# Mutating a minibinder against probable octanoyltransferase 2

The target is probable octanoyltransferase 2 from *Picrophilus torridus*.

Target sequence: MKAGHKTIDKSYMHVSLIFYSIIIFMNMPDFIIFETPMEYKPVLYFQRKLVDLRNNDKIDDTFIFLEHNDVYTAGVHYRGNDDIIRVERGGYETYHGPGQLVVYFIINLRERKMNALDLIKKIQNSVVNTLKYYNIESYPMLNEKTGVWHEDRKICSIGIAIRGFSTFHGMALNVNTDLSKFNRIMPCNFSPDIMTSMERISGRPFNINSVRERLIQSIEKEFDIKEKNIYKNVDLVGYGNGLLP

Starting binder: MRMTIDEMIEFGAMAVESILEGAKPPVHFELEGDDDEDDPDRARVRRLVEEAFEAAREEARRR

Structure prediction before any mutation:
């Protein structure tokens, strides 16, 4: 049997050009930066709103960069009964506070043709490459030790929740973090001794805004981001309510 | 917005694959639906997907 000769239909070419244009512009995520430490619960509600909007295709993939004021949270594997803030992410207890660079990933995995482990690996690679720029050797771990490690200590914690086909929660990189804050908990179900920071490793503090900018570059490369929008200090209530981003 | 039954199955398959590959502690998969689910077919699919999650977690522990 011989393949038939196809005549190129003008409406097929028009549809192909539209499809190509859609593919180019679907890869333009939003980066949201908060320049002062944020209270945890308002940003948690913000994430919950954004993940639902993302699942309904009302917003693009969104990366949120911030620090938090001091807070202790517990993921779904935490079994204690104290009044710690309980959240959707995988994992156990953790701490956030000034000096820790937090990134939340509001990403539709289905559209990116990724599974959850693919996302974890991209986050880990982004952090490893950022730390390499600062001459800090590090390596990824999976399973119970998930995160990024320097020697025998964890420098970046990772925990994700997935609702529908979109993610929320993310990572926390210890830049200048007060590591004594981990003494009250068993982070990732381990002794608090397992935590480290860029400051502890190098013996000097880092400019967290500079680390954020380097991490943004690493994320752009790892997620193959060609174009992005950047928004600073957005209104947590009004963002995404039909206003242009 | 409600996932279709086919989308719930696709979500379940992605989650099972991820769990078996080692994502279980760092990732939590929220399955759509709750106690007031009004479609018996959706409720049955939800239960089957939850059972698959538990089986995948147990299998991943053996690895």
């Amino acid at each position: 049997m011989k393949a038939g000769h196809k005549t190129i239909d003008k409406s097929y070419m028009h549809v192909s050009l539209i499809f190509y244009s859609i593919i180019i512009f679907m890869n333009m995520p939003d980066f949201i930066i908060f320049e002062t430490p944020m209270e945890y619960k308002p940003v948690l509600y913000f994430q919950r709103k954004l993940v639902d909007l993302r699942n309904n295709d009302k917003i693009d993939d969104t990366f949120i960069f911030l620090e938090h004021n001091d807070v202790y949270t517990a993921g779904v594997h935490y079994r204690g009964n104290d009044d710690i803030i309980r959240v959707e992410r995988g994992g156990y207890e953790t701490y956030h506070g000034p000096g820790q660079l937090v990134v939340y990933f509001i990403i539709n995995l289905r559209e990116r043709k990724m599974n959850a482990l693919d996302l974890i690996k991209k986050i880990q690679n982004s952090v490893v490459n950022t730390l390499k720029y600062y001459n800090i050797e590090s390596y990824p771990m999976l399973n119970e030790k998930t995160g990024v490690w320097h020697e025998d200590r964890k420098i970046c914690s990772i925990g994700i929740a997935i609702r529908g086909f979109s993610t929320f929660h993310g990572m926390a990189l210890n830049v200048n973090t007060d590591l004594s804050k981990f003494n009250r908990i068993m982070p990732c179900n381990f002794s608090p001794d397992i935590m480290t920071s860029m400051e502890r490793i190098s013996g000097r503090p880092f400019n967290i805004n500079s680390v954020r900018e380097r991490l943004i570059q690493s994320i752009e490369k790892e997620f193959d981001i060609k174009e992005k929008n950047i928004y600073k200090n957005v209104d947590l209530v009004g963002y995404g309510n039909g206003l242009l981003p | 917005m409600r996932m279709t039954i086919d989308e719930m199955i696709e979500f379940g398959a992605m989650a099972v694959e991820s769990i078996l590959e080692g994502a279980k502690p760092p990732v939590h998969f929220e399955l759509e639906g709750d106690d007031d689910e009004d479609d018996p077919d959706r409720a049955r699919v939800r239960r089957l997907v939850e059972e698959a999650f538990e089986a995948a977690r147990e299998e991943a522990r053996r690895r």

All structures and outcomes here come from computation, not from measurement.

## K to G at position 24

With G24, the binder is predicted to bind far more tightly. Its loop residue K24 only grazes target H77 and E144, and glycine makes no lasting contact. The gains appear elsewhere: binder F11 now meets target I162, and binder A23 meets target L117. Glycine permits backbone angles that other residues resist, so it may let the loop settle better. This mutant becomes the incumbent, the design on which further mutations are made.

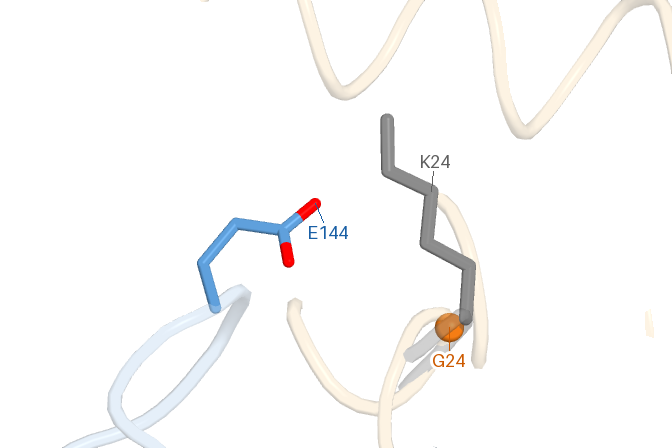
K to G at position 24 beside target E144, with the old side chain gray, the new residue orange and the target blue. These views use one predicted model apiece and draw its polar contacts as dashes; the discussion ignores those that don't recur across predictions.

## M to F at position 3 and E to I at position 21

Predicted affinity decreases with F3 and I21. Both keep their predecessors' partners: target G164 and F165 for position 3, and target L117 for position 21. Binder S18 stops resting against target A116, while binder A23 starts to. These shifts do not clearly explain the loss, and neither mutation is kept.

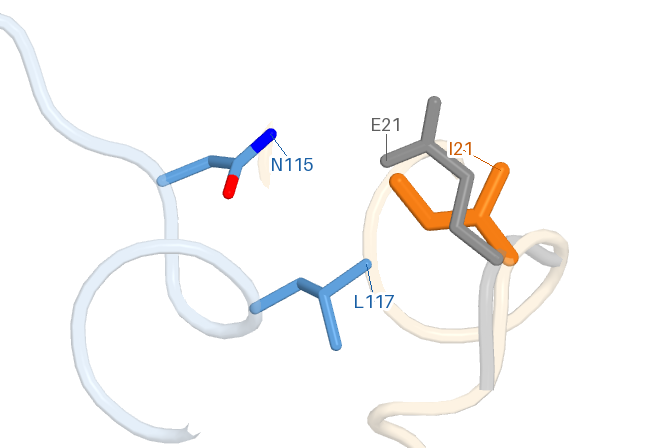
E to I at position 21, with target N115 and L117.

## M to H at position 14 and P to Q at position 25

The mutant carrying H14 and Q25 is far less likely to bind, by the model. In the incumbent, M14 lies against target N115, while P25 touches target N143 and E144 and hydrogen-bonds through its backbone to target H77 and G91. The mutant cannot be placed reliably on the target, so its contacts offer no explanation.

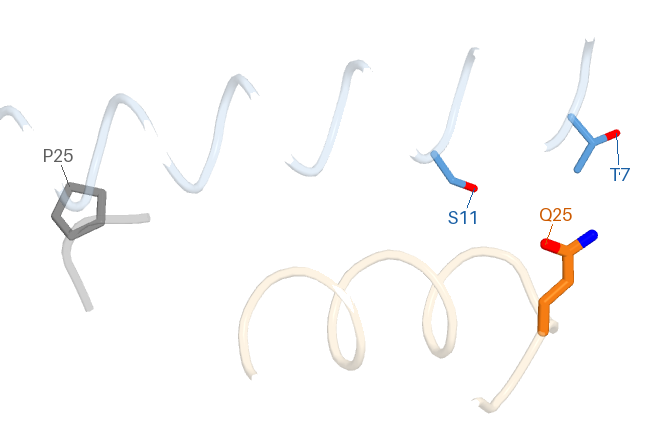
P to Q at position 25, with the old binder laid onto the new pose and target T7 and S11 drawn.

## P to N at position 25 and R to H at position 57

Together, N25 and H57 leave predicted affinity about the same, and the incumbent stays. Asparagine preserves the backbone hydrogen bonds to target H77 and G91 and the packing against E144, though not N143. In the binder's second helix, position 57 loses only a glancing contact with target H77. Proline thus seems replaceable at position 25, perhaps because the backbone does much of the work.

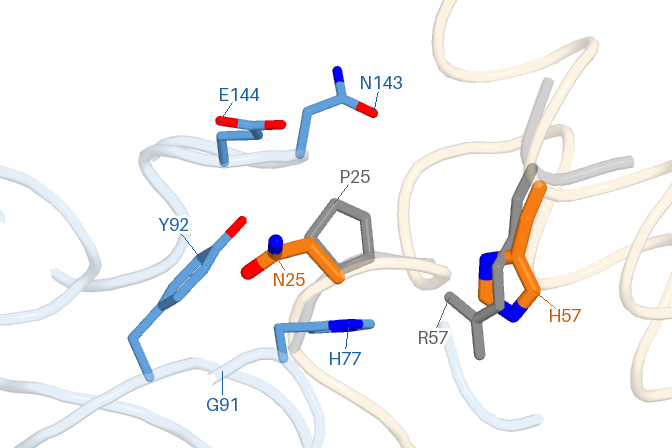
P to N at position 25 and R to H at position 57, with target H77, G91, Y92, N143 and E144.

## S to L at position 18 and E to F at position 32

Introducing L18 and F32 brings a predicted loss. Binder S18 hydrogen-bonds to the backbone of target A116; leucine has no hydroxyl and lies against target N115 and L117 instead. Binder F32 gains packing against target R163, but binder M3 loses its contacts and binder E7 its salt bridge to target R110. A bulkier residue at position 18 may displace the first helix, although F32 could also contribute.

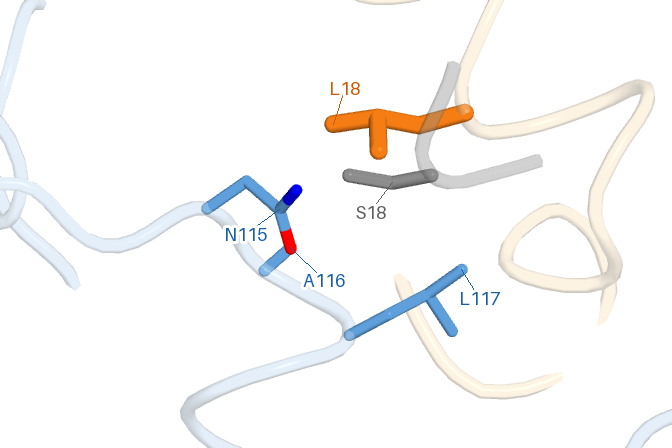
S to L at position 18, with target N115, A116 and L117.

## P to L at position 26

With L26 alone, the design is predicted to bind far worse. Like proline, leucine touches target T146 and shares a backbone hydrogen bond with target I160. Its neighbors change, however: binder E21 and A23 leave target L117, and binder P25 leaves target N143. The compact, rigid proline ring probably holds the loop in a shape that leucine cannot maintain.

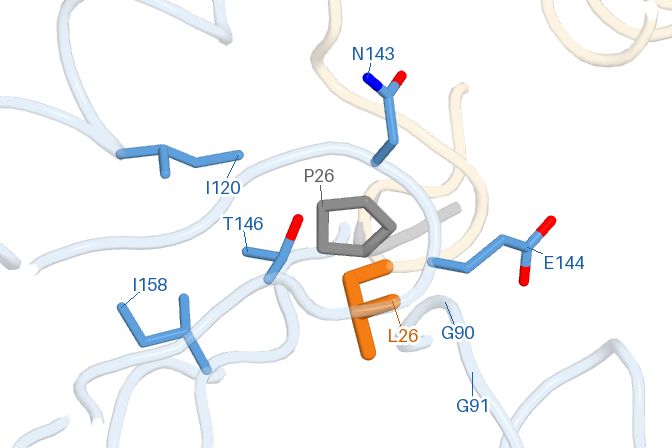
P to L at position 26, among target residues including I120, N143, T146 and I158.

## E to Y at position 10 and H to Q at position 28

A large predicted loss follows from Y10 and Q28. Uncharged tyrosine gives up both the salt bridge to target R110 and the packing against target F165. On the binder's strand, Q28 retains the backbone bonds to target I160 and I162 and the contact with V76, but no longer reaches target E88. Either loss could matter; an intact backbone pairing appears not to be enough.

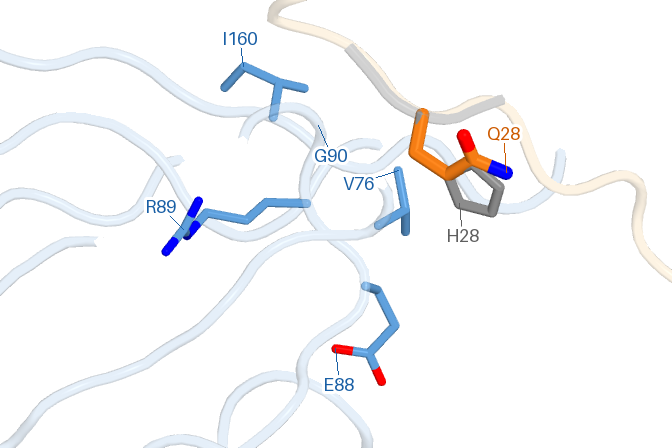
H to Q at position 28, with target V76, E88, R89, G90 and I160.

## P to V at position 26 and E to R at position 30

The mutant with V26 and R30 is predicted to bind more weakly. Valine keeps proline's contacts and adds target I120. Arginine loses the salt bridge and packing that binder E30 makes with target R163, along with a backbone bond to target G164. Putting a positive charge near R163 is a plausible cause, but so is removing the proline ring.

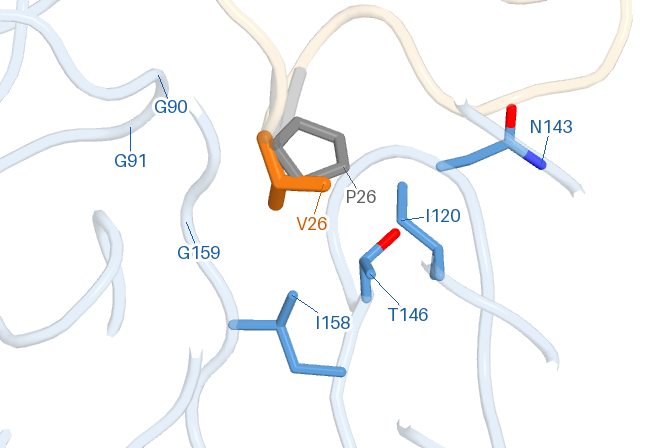
P to V at position 26, among target residues including I120, T146 and I158.

## E to D at position 10 and E to Q at position 30

Predicted affinity falls with D10 and Q30. Aspartate keeps the negative charge but is one carbon shorter, and it no longer holds target R110 or F165. Glutamine keeps the length and the backbone bonds but lacks the charge, and it releases target R163. The contacts suggest that these salt bridges need both reach and charge, though their separate costs are unknown.

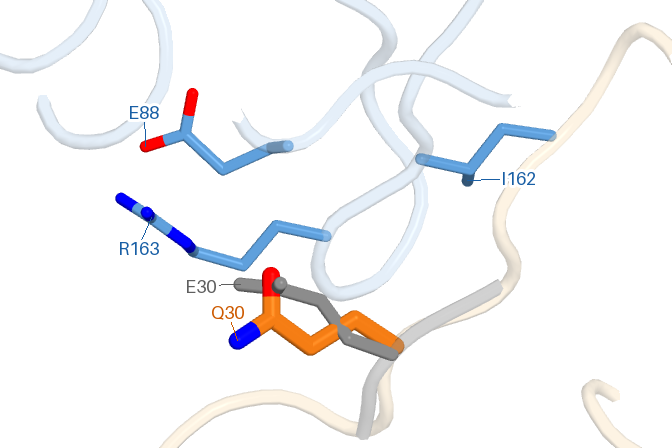
E to Q at position 30, with target E88, I162 and R163.

## F to L at position 11 and E to L at position 32

With L11 and L32, the design is about as likely to bind, by the model, and is not adopted. The smaller L11 still covers target G164 and F165 but misses I162. L32 nestles against target N55, R163 and G164, where glutamate made little contact. The two effects may cancel, or both may be minor.

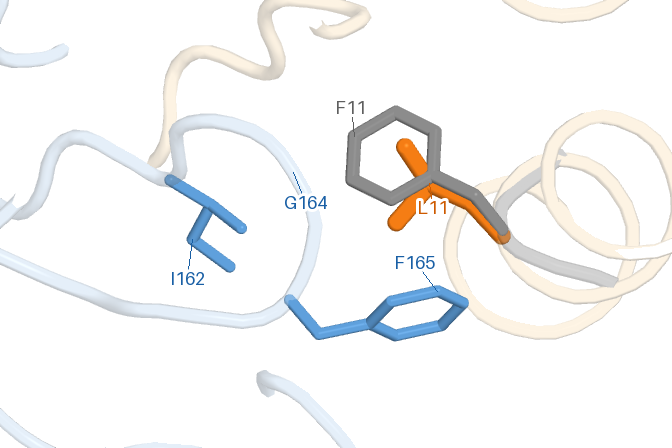
F to L at position 11, with target I162, G164 and F165.

## S to I at position 18 and P to S at position 25

Combining I18 with S25 makes binding far less likely, by the model. No dependable arrangement of the complex emerges, so the new contacts are unknown. Isoleucine cannot reproduce the hydrogen bond from the binder's S18 side chain to target A116, and S25 may loosen the loop. The earlier tolerance of N25 casts some suspicion on I18 without isolating it.

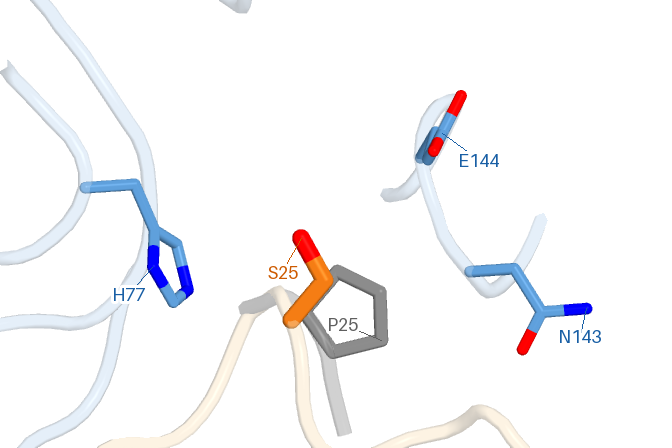
P to S at position 25, with target H77, N143 and E144.

## P to N at position 25 and V to Q at position 27

Predicted affinity drops steeply with N25 and Q27, and the binder's placement becomes uncertain. In the incumbent, V27 sits in a hydrophobic patch formed by target A116, I120, I160 and I162. Since N25 is tolerated in an earlier mutant, Q27 is the likelier cause: burying a polar amide among these side chains would be costly.

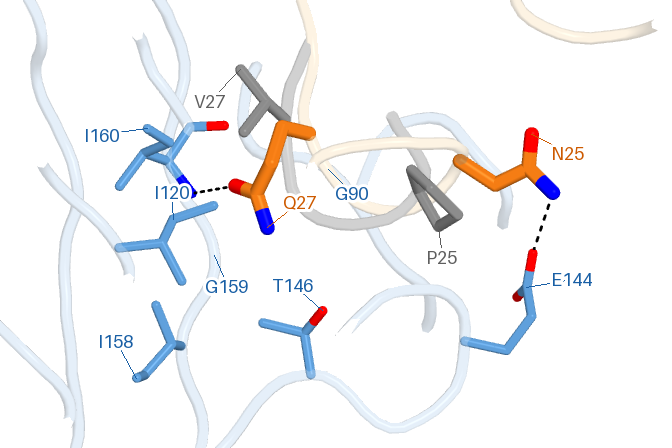
V to Q at position 27 and P to N at position 25, with the old binder laid onto the new pose near target I120, E144, T146 and I160.

## G to A at position 12 and L to Q at position 48

The mutant with A12 and Q48 is predicted to bind better and becomes the incumbent. Neither position has a steady contact with the target before or after, so the interface does not explain the gain. Alanine favors helices more than glycine does and might steady the binder's first helix, but Q48 in the second could matter as well.

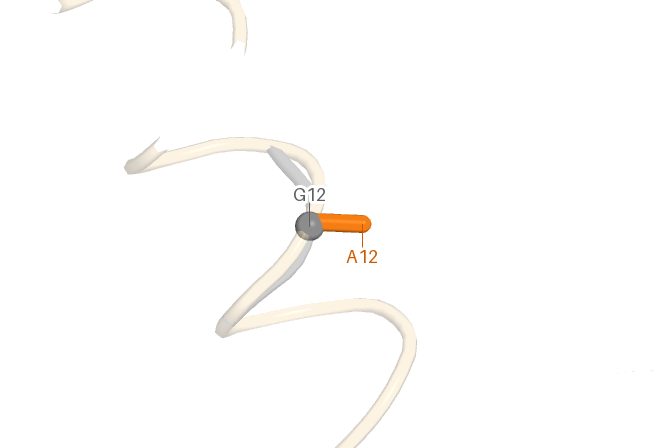
G to A at position 12, with no target residue near enough to draw.

## E to L at position 17 and G to H at position 22

With L17 and H22, binding is predicted to be much weaker. Position 17 gives up only a faint contact with target N115. H22 keeps glycine's backbone bond to target N143 and adds packing and another hydrogen bond there. Meanwhile, binder S18 loses its packing against target A116, and binder E30 against target R163. Fitting a side chain at position 22 may disturb more than it adds.

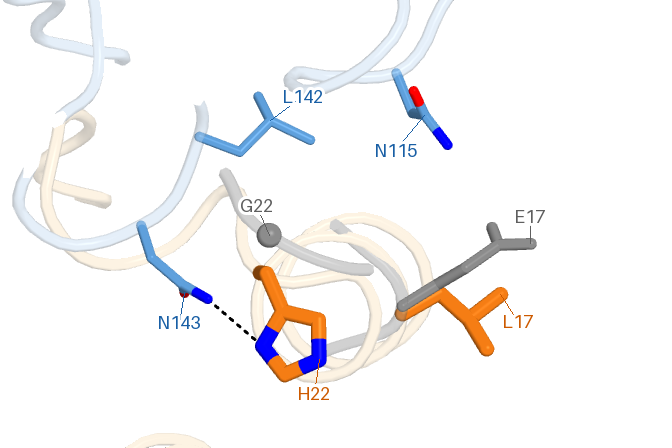
G to H at position 22 and E to L at position 17, with target N115, L142 and N143.

## E to Q at position 17 and F to I at position 53

A slight predicted gain accompanies Q17 and I53, and both pass into the incumbent. Glutamine brushes target N115 just as glutamate does, and position 53 in the second helix has no steady target partner either way. Binder E32 newly rests against target N55, but the small gain cannot be traced to either mutation.

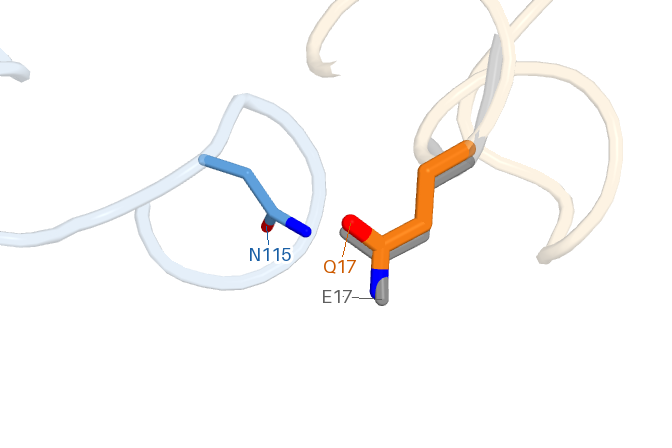
E to Q at position 17, with target N115.

## S to I at position 18 and P to A at position 25

The design bearing I18 and A25 is predicted to bind far more weakly. Isoleucine touches target N115 and A116 but forfeits the hydrogen bond to A116. Alanine keeps the backbone bond to target G91 while losing target E144. Binder E10 and F11 also leave target F165, and binder M14 leaves target N115, again suggesting that bulk at position 18 shifts the first helix.

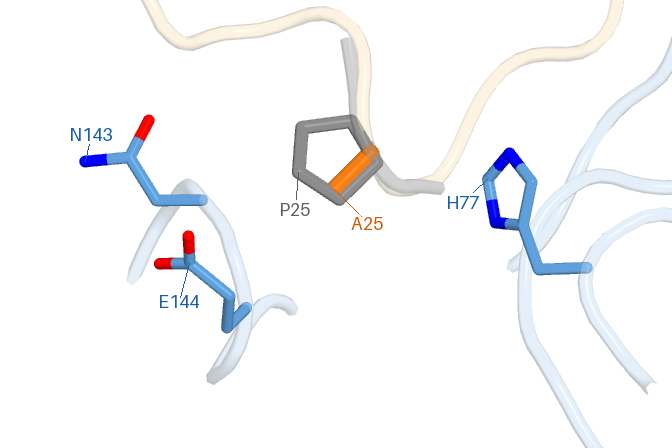
P to A at position 25, with target H77, N143 and E144.

## G to F at position 22

On its own, F22 causes a large predicted loss. Phenylalanine lies against target N143, but the backbone hydrogen bond to that residue disappears. Binder M14 and S18 also lose their packing against target N115 and A116, respectively. Taken with the H22 mutant, this suggests that the loop needs glycine's small size or backbone freedom here.

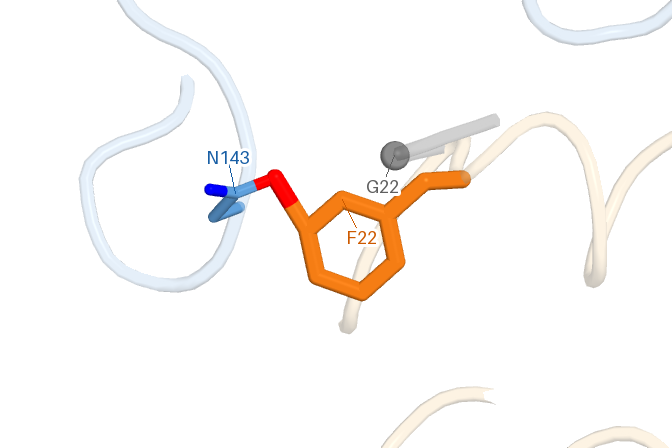
G to F at position 22, with target N143.

## S to F at position 18 and P to A at position 26

Predicted affinity decreases sharply with F18 and A26. Phenylalanine contacts target A116 and L117 without serine's hydrogen bond, while alanine retains proline's contacts with target T146 and I160. Nearby, binder M14 parts from target N115 and binder E21 from target L117, and the loop's bonds to target N143 rearrange. Either mutation could be responsible, and the incumbent stands.

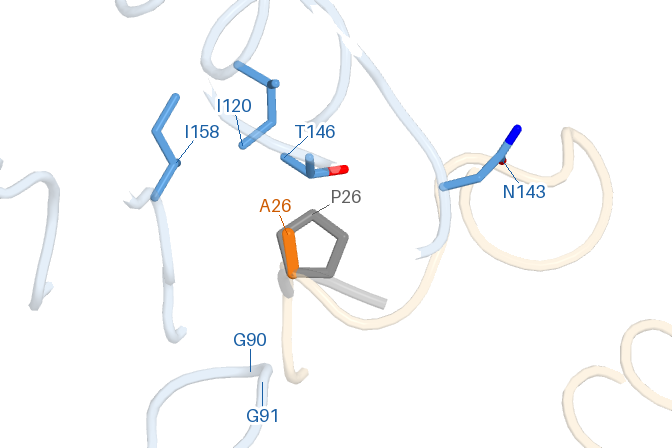
P to A at position 26, among target residues including I120, N143, T146 and I158.

## The resulting design and what the target favors

The best design carries K to G at position 24, G to A at position 12, L to Q at position 48, E to Q at position 17 and F to I at position 53. It is predicted to bind far better than the start, with a confidently modelled interface, although none of these positions makes a substantial target contact.

Final binder: MRMTIDEMIEFAAMAVQSILEGAGPPVHFELEGDDDEDDPDRARVRRQVEEAIEAAREEARRR

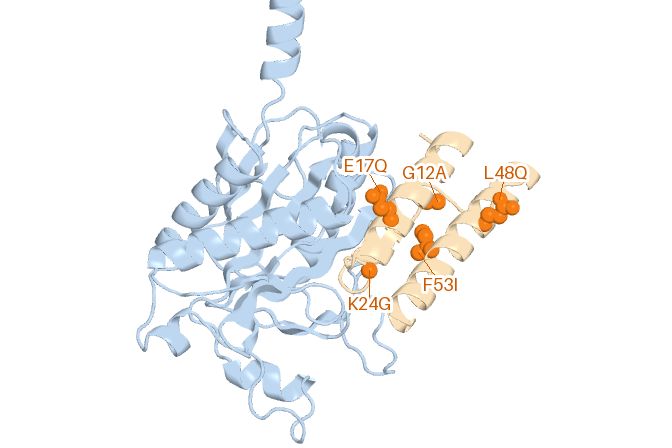
The final complex, with the target pale blue, the binder pale orange and side chains that differ from the start as orange spheres.

The predictions favor a binder whose backbone at positions 26, 28 and 30 pairs with target I160, I162 and G164. Along this stretch they favor proline at 26 and a hydrophobic residue such as valine at 27, which shares the patch around target A116 and I162 with binder F29. Binder H28 lies against target V76 and E88. Glutamates suit the target's arginines, with binder E7 and E10 facing R110 and binder E30 facing R163.

In the first helix and the loop after it, the predictions favor a hydrophobic side chain at 11, a small hydrogen-bonding serine at 18, and glycines at 22 and 24. They disfavor bulk at 18 or 22, replacement of P26, a polar residue at 27, and loss of the glutamates at 10 and 30. The evidence is firmest at 22, 24 and 26, where single mutations isolate the effect; elsewhere it rests on paired mutations and modelled contacts.